# An antibody Fv against a Chloroflexota ferredoxin-type protein

The target is a 4Fe-4S ferredoxin-type domain-containing protein from Chloroflexota, and the sequence used here may be just one domain of it. The site combines short helices with cysteine-bearing loops, where hydrophobic side chains lie among many acidic ones.

Target sequence: MEISGQRLMSENNGVFIRVDIEESLNEDTELCKLLVESCPVDIFALGDADELTTVAENLDECTLCDICTDAAPGQVQIVKLYRE

The binder is an antibody Fv with two chains, VH and VL.

Starting design: VH: QVQLQQSDAELVKPGASVKISCKASGYTSTYYIMHWVKQKPEQGLEWIGYIIVYRGIPKYNEKFKGKATLTADKSSSTAYMQLNSLTSEDSAVYFCKMNIRGYWGQGTTLTVSS VL: DIVMTQSQKFMSTSLGNRVSVTCKASQNVGNGLAWFQQKPGQSPKTLIYSASNRASGVPDRFTGSGSGTDFTLTINNVQSEDLAEYFCQQMFSRPYTFGGGTKLEIK

Co-folded model of the target and the binder:
Amino acid sequence: MEISGQRLMSENNGVFIRVDIEESLNEDTELCKLLVESCPVDIFALGDADELTTVAENLDECTLCDICTDAAPGQVQIVKLYRE
Amino acid sequence: QVQLQQSDAELVKPGASVKISCKASGYTSTYYIMHWVKQKPEQGLEWIGYIIVYRGIPKYNEKFKGKATLTADKSSSTAYMQLNSLTSEDSAVYFCKMNIRGYWGQGTTLTVSS
Amino acid sequence: DIVMTQSQKFMSTSLGNRVSVTCKASQNVGNGLAWFQQKPGQSPKTLIYSASNRASGVPDRFTGSGSGTDFTLTINNVQSEDLAEYFCQQMFSRPYTFGGGTKLEIK
């Protein structure tokens, strides 16, 4: 039941948002490819070992469209870094 | 190469339901998102929704909630769209499209004849 | 809903010319914009995604540019097979809305 006890999240900071990626996601290469192909503003890319990374210059283009969180629930989170 | 094959054209009466299929071939993964799009000759294109195939989770344009139901069968690599309570306004060509960057199906013409 | 406007419904050009198809969003959509080509009697084909990235197999004479609210699809060295209708679509915010289309004629 513990979300954080067995899970490592990498944090990828923009100015307005942070993208949190569960480290175990990188074991699922097909899901990583889907996330790259599904983001309408290209905030994801694959690294040299097909691991999921973010494209820093695109992070603040994120629209909170929910495609990535729908595709990888609990494994990808978008965190607002500002109060609304 | 990836190909999306949609089911044949349908001629149906008002009030009926129809289920349009979209079979993916040449793609061995269940990790894709299938979008559905409606095209009417004079009204252009409308996005209906998508389904995250490997999870079976659909998301809809609010205009199509209650009208369309999106499902998928991973074992047959087939996505489905069911349209309910058909009226003449539902007469259109319906397309499936794989992912943002991907391929479009050939289209399925639905004619609702009163 | 975000309204996508293609102000030119019809355009006419000659072989070898350069033509630009425009698309304007009612609000900022970042680079979340795609371009599609639909030839008569056919399904659409994806040309451009993320405003400027060509889809696989698309000739380099098709280029996408712009961001925010103003987007352009440029077709250089127009060929006879480019006779089609061209649509933009924003993928920024649900529902993902399309432009009204621009029909290109080649004289």
């Amino acid at each position: 039941m513990e979300i954080s006890g067995q899970r490592l999240m990498s944090e990828n900071n923009g100015v307005f948002i942070r993208v949190d990626i569960e480290e175990s996601l990188n074991e699922d290469t097909e899901l990583c490819k889907l996330l790259v192909e599904s983001c309408p503003v290209d905030i994801f890319a694959l690294g040299d070992a097909d691991e999921l990374t973010t494209v820093a210059e695109n992070l603040d283009e994120c629209t909170l469209c929910d495609i990535c969180t729908d595709a990888a629930p609990g494994q990808v989170q978008i965190v607002k870094l500002y109060r609304e | 190469q990836v190909q999306l094959q949609q089911s044949d054209a349908e001629l149906v009466k008002p009030g009926a339901s129809v289920k349009i299929s979209c079979k993916a071939s040449g793609y061995t993964s269940t990790y894709y998102i299938m979008h559905w799009v409606k095209q009417k000759p004079e009204q252009g294109l409308e996005w209906i929704g998508y389904i995250i195939v490997y999870r079976g989770i659909p998301k809809y344009n609010e205009k199509f909630k209650g009208k369309a139901t999106l499902t998928a069968d991973k074992s047959s690599s087939t996505a489905y769209m069911q349209l309910n309570s058909l009226t003449s306004e539902d007469s259109a060509v319906y397309f499936c499209k794989m992912n943002i960057r991907g391929y479009w199906g050939q289209g399925t013409t639905l004619t609702v004849s009163s | 809903d975000i309204v996508m406007t293609q102000s030119q419904k019809f355009m006419s050009t000659s072989l070898g010319n350069r033509v630009s198809v425009t698309c304007k969003a009612s609000q900022n959509v970042g680079n979340g914009l795609a371009w599609f080509q639909q030839k008569p009697g056919q399904s659409p084909k994806t040309l451009i995604y993320s405003a400027s990235n060509r889809a696989s197999g698309v000739p380099d004479r098709f280029t996408g540019s712009g961001s925010g609210t103003d987007f352009t699809l440029t077709i250089n060295n127009v060929q006879s097979e480019d006779l089609a209708e061209y649509f933009c679509q924003q993928m920024f915010s649900r529902p993902y809305t399309f432009g009204g289309g621009t029909k290109l004629e080649i004289k």

Numbering runs sequentially along each chain and follows no antibody scheme. Binder residues are marked VH or VL, and all others belong to the target. Every structure and binding outcome here comes from computer prediction, not from measurement.

## 1. VH tyrosine 50 to phenylalanine and VH asparagine 99 to arginine

These edits remove a hydroxyl from CDR-H2 and add a positive charge to CDR-H3. The starting design has no reliable placement on the target, so neither original residue has assignable contacts.

The double variant shows poorer predicted binding. Its placement is also uncertain, and the loss cannot be traced to either edit.

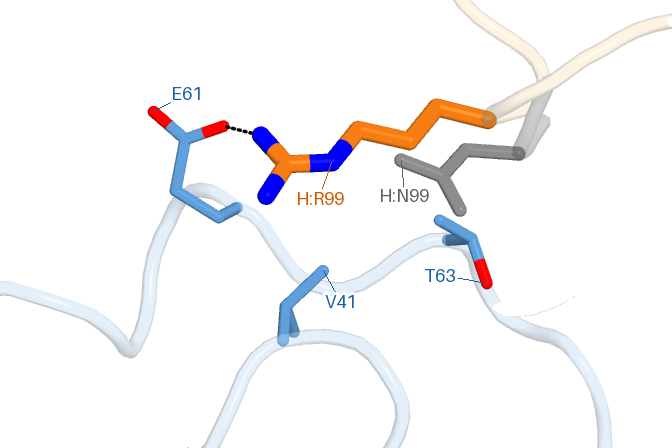
VH asparagine 99 to arginine with target Val41, Glu61 and Thr63, the old binder overlaid on the new pose, with the old side chain gray, the new one orange and target residues blue. Each close-up shows one of several predicted models, with close polar atoms joined by dashes; the description keeps to bonds found in a majority of the models.

## 2. VH tyrosine 31 to proline

The edit replaces an aromatic residue in CDR-H1 of the starting design, whose contacts are unknown.

After this edit, the binder is predicted to bind more loosely. No dependable pose emerges. Proline removes a broad ring and restricts the backbone, and either could matter.

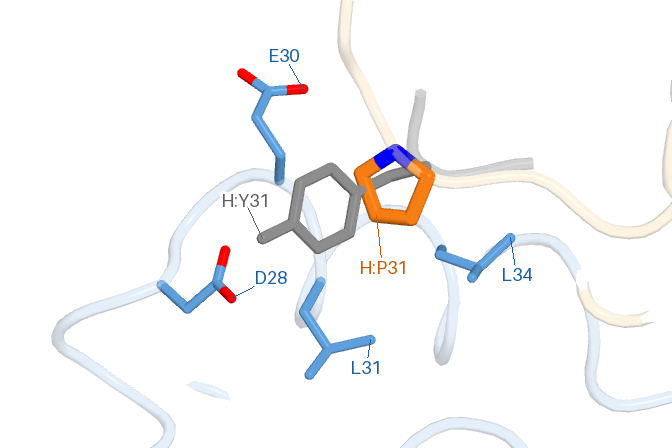
VH tyrosine 31 to proline, with target Asp28, Glu30, Leu31 and Leu34.

## 3. VL tyrosine 49 to phenylalanine

This framework residue beside CDR-L2, also without known partners, loses its hydroxyl.

The edit appears to be a non-event for predicted binding. The pose stays unresolved, and the starting design is retained.

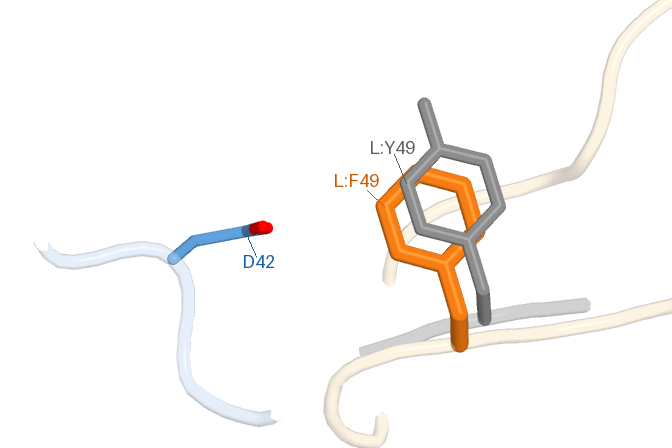
VL tyrosine 49 to phenylalanine, with target Asp42.

## 4. VL methionine 91 to leucine

In CDR-L3, a flexible hydrophobic side chain with no assigned contacts becomes a branched one.

With leucine introduced, binding is expected to stay about the same. VL Leu91 rests against target Pro40, a reasonable nonpolar pairing, but offers no clear advantage and is not kept.

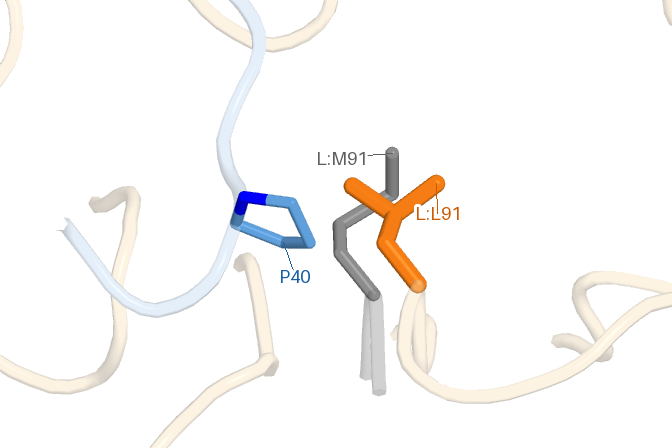
VL methionine 91 to leucine, with target Pro40.

## 5. VH isoleucine 57 to proline

This edit constrains the CDR-H2 backbone at a residue whose relation to the target is undefined.

The computed verdict is neutral for binding. VH Pro57 makes no lasting contact with the target, which may explain the indifference. The starting design remains the best design so far.

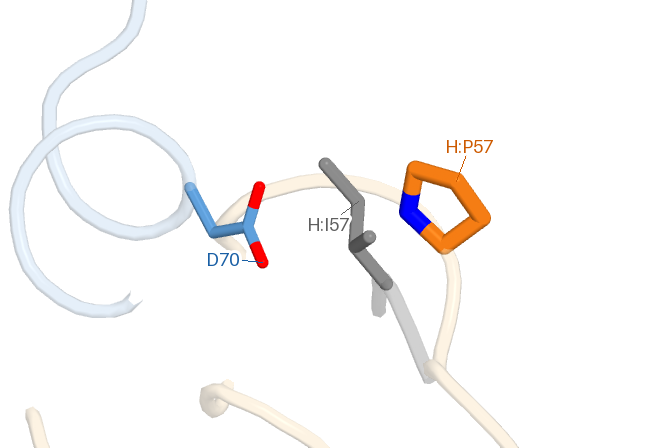
VH isoleucine 57 to proline, with target Asp70.

## 6. VL phenylalanine 92 to alanine

A large CDR-L3 ring, again without established contacts, shrinks to a methyl group.

The alanine variant shows far better predicted binding and becomes the best design so far. VL Ala92 lies against target Thr63 and hydrogen-bonds to it through the binder's backbone. A backbone bond requires close approach, so the ring may have been holding the two loops apart. The uncertain starting pose leaves this an inference.

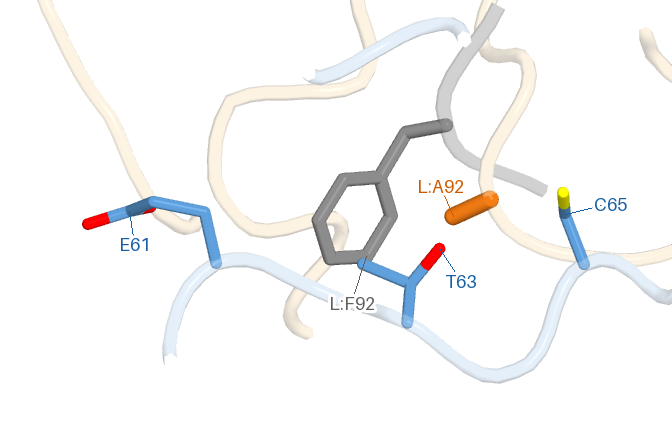
VL phenylalanine 92 to alanine, with target Glu61, Thr63 and Cys65.

## 7. VH serine 29 to leucine and VL tyrosine 49 to tryptophan

In the best design so far, VH Ser29 of CDR-H1 hydrogen-bonds to target Glu30, and VL Tyr49 grazes Asp42.

After both edits, the binder is expected to bind about as before. VH Leu29 has no stable contact, while VL Trp49 leans on Asp42. Hydrogen bonds from VL Ser50 to the Pro40 backbone and from VL Asn53 to Asp42 disappear. Added packing may offset the lost polar contacts, and neither edit is kept.

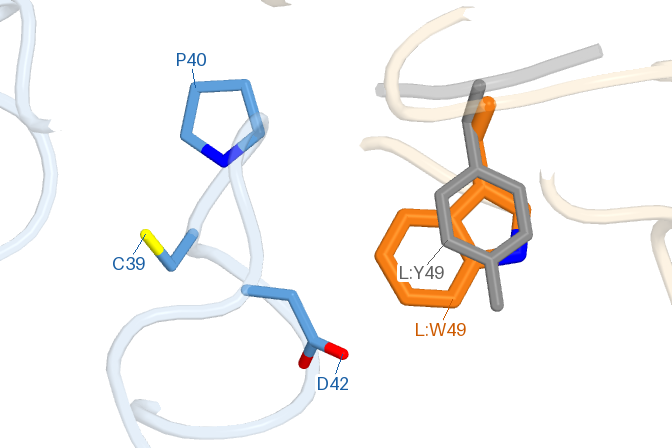
VL tyrosine 49 to tryptophan, with target Cys39, Pro40 and Asp42.

## 8. VH tyrosine 32 to aspartate and VH lysine 59 to arginine

VH Tyr32 in CDR-H1 only brushes target Leu34. VH Lys59 in CDR-H2 lies against Asp70 and forms a salt bridge with it.

Together, the edits amount to a predicted loss for binding. VH Arg59 preserves both interactions, VH Asp32 still skims Leu34, and VL Asn31 gains contact with Val41. These contacts do not explain the decline. A new carboxylate facing an acidic target is a plausible cause, but it is not tested alone.

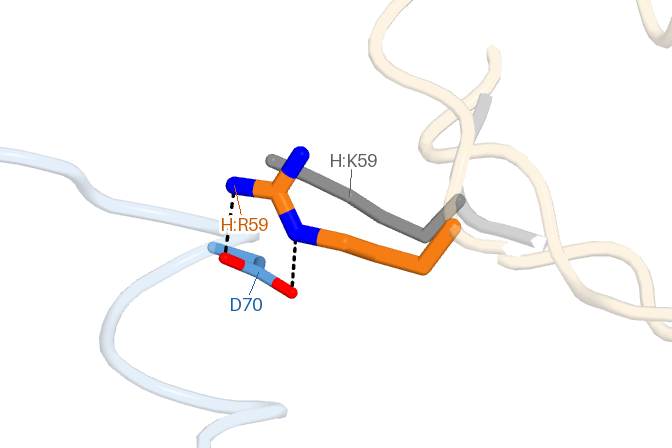
VH lysine 59 to arginine, with target Asp70.

## 9. VL serine 50 to threonine

VL Ser50 in CDR-L2 hydrogen-bonds to the backbone of target Pro40. Threonine retains the hydroxyl and adds a methyl group.

If this edit is made, binding is predicted to weaken. Yet VL Thr50 keeps the bond, packs against Val41 and Asp42, and hydrogen-bonds to Asp42, while VL Asn31 also reaches Val41. The branched side chain may strain a close fit, although the contacts reveal no cause. More contacts need not mean a better design.

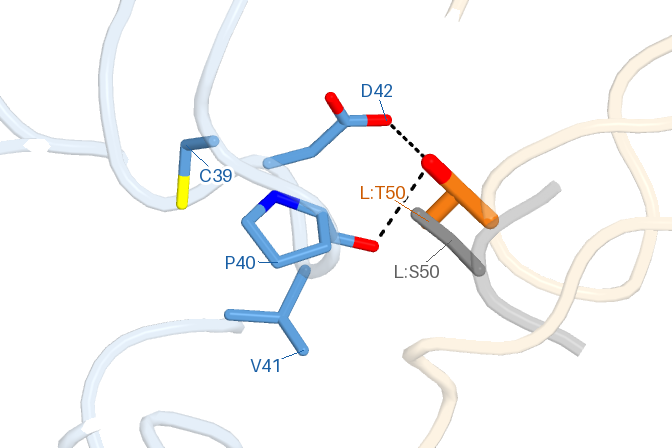
VL serine 50 to threonine, with target Cys39, Pro40, Val41 and Asp42.

## 10. VL tyrosine 96 to glycine

VL Tyr96 in CDR-L3 hydrogen-bonds to the backbone of target Cys65 and covers part of Ile67.

The prediction rates this edit neutral for binding. Glycine gives up both contacts, but VL Arg94 takes over the Cys65 bond while losing its salt bridge to Asp66. VL Asn31 gains contact with Val41 and a backbone hydrogen bond to Glu61. This rearrangement may compensate for the missing ring. The tyrosine stays.

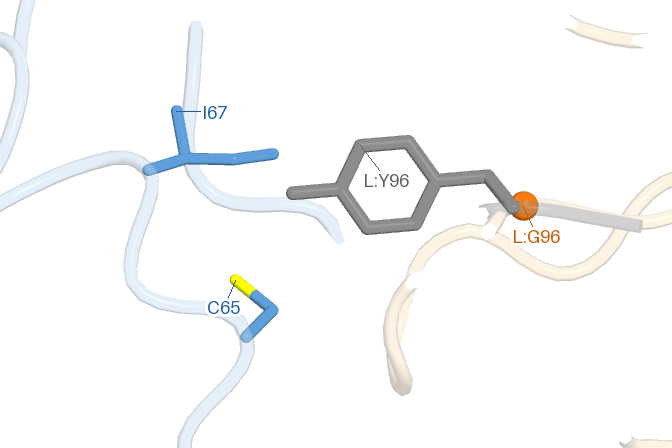
VL tyrosine 96 to glycine, with target Cys65 and Ile67.

## 11. VL glycine 32 to serine

VL Gly32 in CDR-L1 makes only glancing contact with target Val41.

The serine variant shows better predicted binding and is carried forward with VL Ala92. VL Ser32 lightly touches Pro40, Val41 and Thr63, and VH Arg101 moves its hydrogen bond from the backbone of Val36 to that of Cys39. A small side chain may fill spare room or steady the loop, since glycine is unusually flexible.

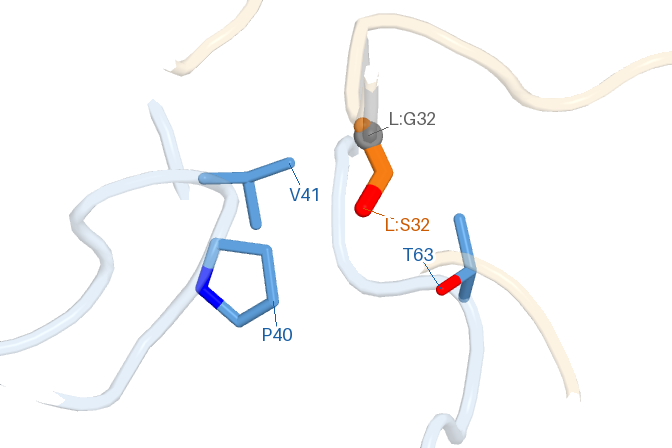
VL glycine 32 to serine, with target Pro40, Val41 and Thr63.

## 12. VH lysine 59 to arginine and VL asparagine 31 to serine

VH Lys59 pairs with target Asp70, and VL Asn31 in CDR-L1 hydrogen-bonds to Glu61.

With these two edits, the binder is predicted to bind much as it did. Both replacements preserve the original interactions. VL Ser32 settles against Pro40, and VH Arg101 returns to the Val36 backbone. Neither edit is kept, but the tolerance of arginine here points suspicion toward VH Asp32 in design 8.

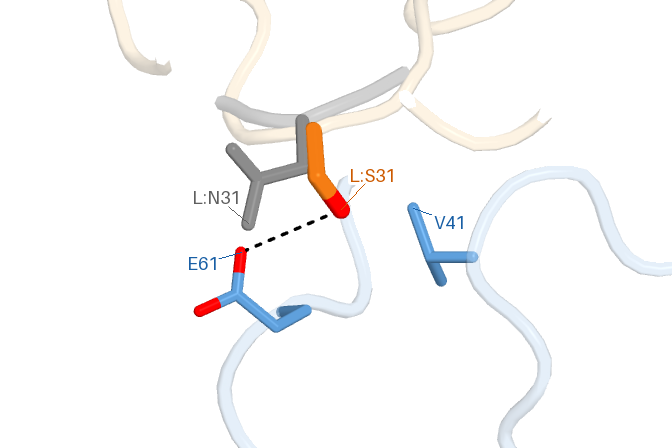
VL asparagine 31 to serine, with target Val41 and Glu61.

## 13. VL serine 32 to alanine

This edit removes the hydroxyl from VL Ser32, which sits at the edge of contact with target Pro40, Val41 and Thr63.

For predicted binding, it is a non-event. VL Ala32 packs against Pro40, and VH Arg101 again trades Cys39 for Val36. The gain over glycine therefore seems to need neither the hydroxyl nor the Cys39 bond, only a small side chain. Serine is retained.

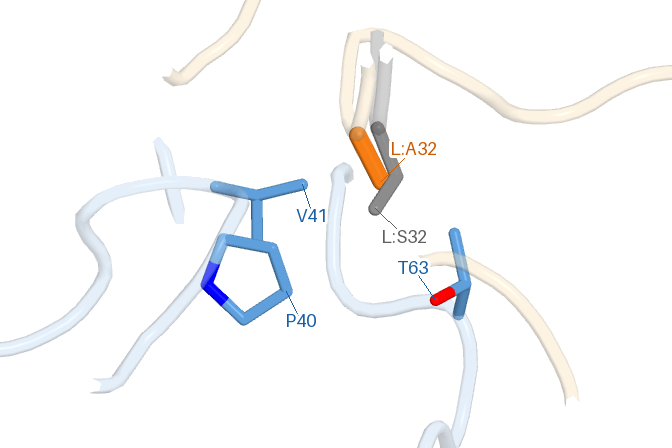
VL serine 32 to alanine, with target Pro40, Val41 and Thr63.

## 14. VL glycine 30 to arginine and VL asparagine 31 to lysine

In CDR-L1, VL Gly30 has no consistent target contact, while VL Asn31 hydrogen-bonds to Glu61.

When both edits are introduced, binding is expected to improve, and this becomes the best design so far. VL Arg30 hydrogen-bonds to the Asp60 backbone and lies along Glu61 and Thr63. VL Lys31 packs against Glu61 without the former hydrogen bond, and VH Arg101 shifts from Cys39 to Val36. Long, positive side chains plausibly complement this acidic patch, although neither forms a salt bridge. Their separate contributions are unknown.

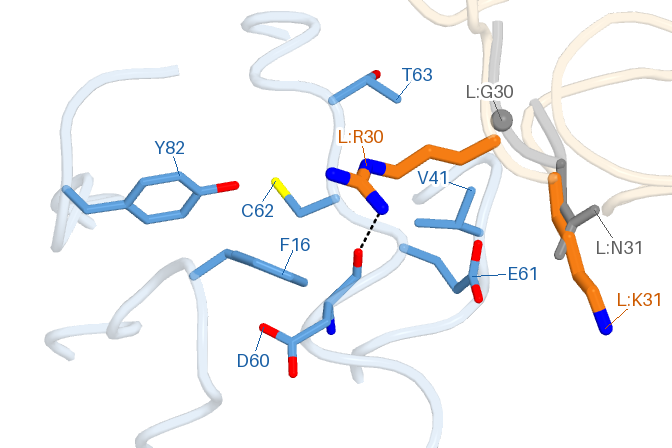
VL glycine 30 to arginine and VL asparagine 31 to lysine, with target residues including Asp60, Glu61 and Thr63.

## 15. VH arginine 101 to tyrosine

VH Arg101 in CDR-H3 hydrogen-bonds to the backbone of target Val36, rests on Glu37 and forms a salt bridge with Asp42.

The modelled effect on binding is neutral. VH Tyr101 instead packs against Pro40 and hydrogen-bonds to its backbone. One set of contacts apparently substitutes for the other, and the edit is not kept.

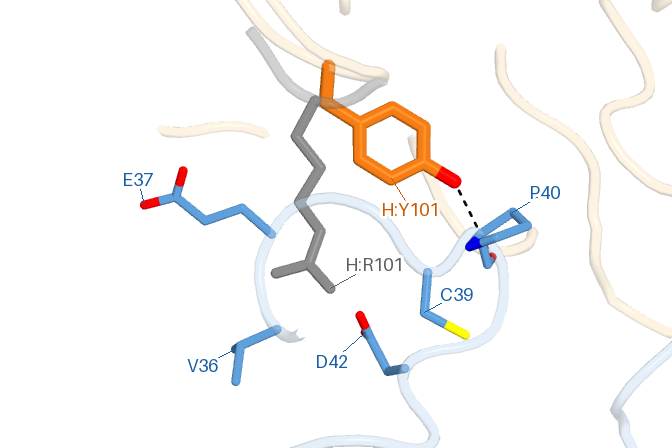
VH arginine 101 to tyrosine, with target Val36, Glu37, Cys39, Pro40 and Asp42.

## What the target wants from a binder

The best design overall is design 14, with a confidently modelled interface and far better predicted binding than the start. It carries VL Arg30, Lys31, Ser32 and Ala92, with VH unchanged.

Final design: VH: QVQLQQSDAELVKPGASVKISCKASGYTSTYYIMHWVKQKPEQGLEWIGYIIVYRGIPKYNEKFKGKATLTADKSSSTAYMQLNSLTSEDSAVYFCKMNIRGYWGQGTTLTVSS VL: DIVMTQSQKFMSTSLGNRVSVTCKASQNVRKSLAWFQQKPGQSPKTLIYSASNRASGVPDRFTGSGSGTDFTLTINNVQSEDLAEYFCQQMASRPYTFGGGTKLEIK

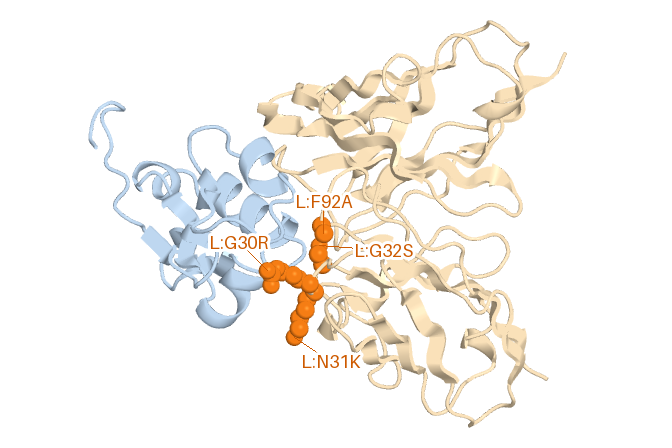
The whole final complex, with the target pale blue, the binder pale orange and side chains that differ from the start as orange spheres.

The predictions favor small residues where VL approaches the target's loops. Alanine at VL 92, against Thr63, brings the largest gain. Serine or alanine suits VL 32, and serine suits VL 50. They also favor the long, positive pair at VL 30 and 31 beside Asp60 and Glu61.

The rest of the modelled interface combines nonpolar packing with charge pairing, though much of it is not tested individually. VH Tyr31, Ile33 and Tyr54 cover Leu34, with both tyrosines also reaching Leu31. VH Tyr50 and Ile52 meet the helix bearing Asp70, while VH Ile100 and VL Met91 flank Pro40. VH Lys59 and VL Arg94 pair with Asp70, the latter also with Asp66. Tyrosine can replace the arginine at VH 101, and the ring at VL 96 appears dispensable.

The predictions disfavor phenylalanine at VL 92, glycine at VL 32, threonine at VL 50 and proline at VH 31. They also count against VH Phe50 combined with VH Arg99 and, tentatively, against aspartate at VH 32.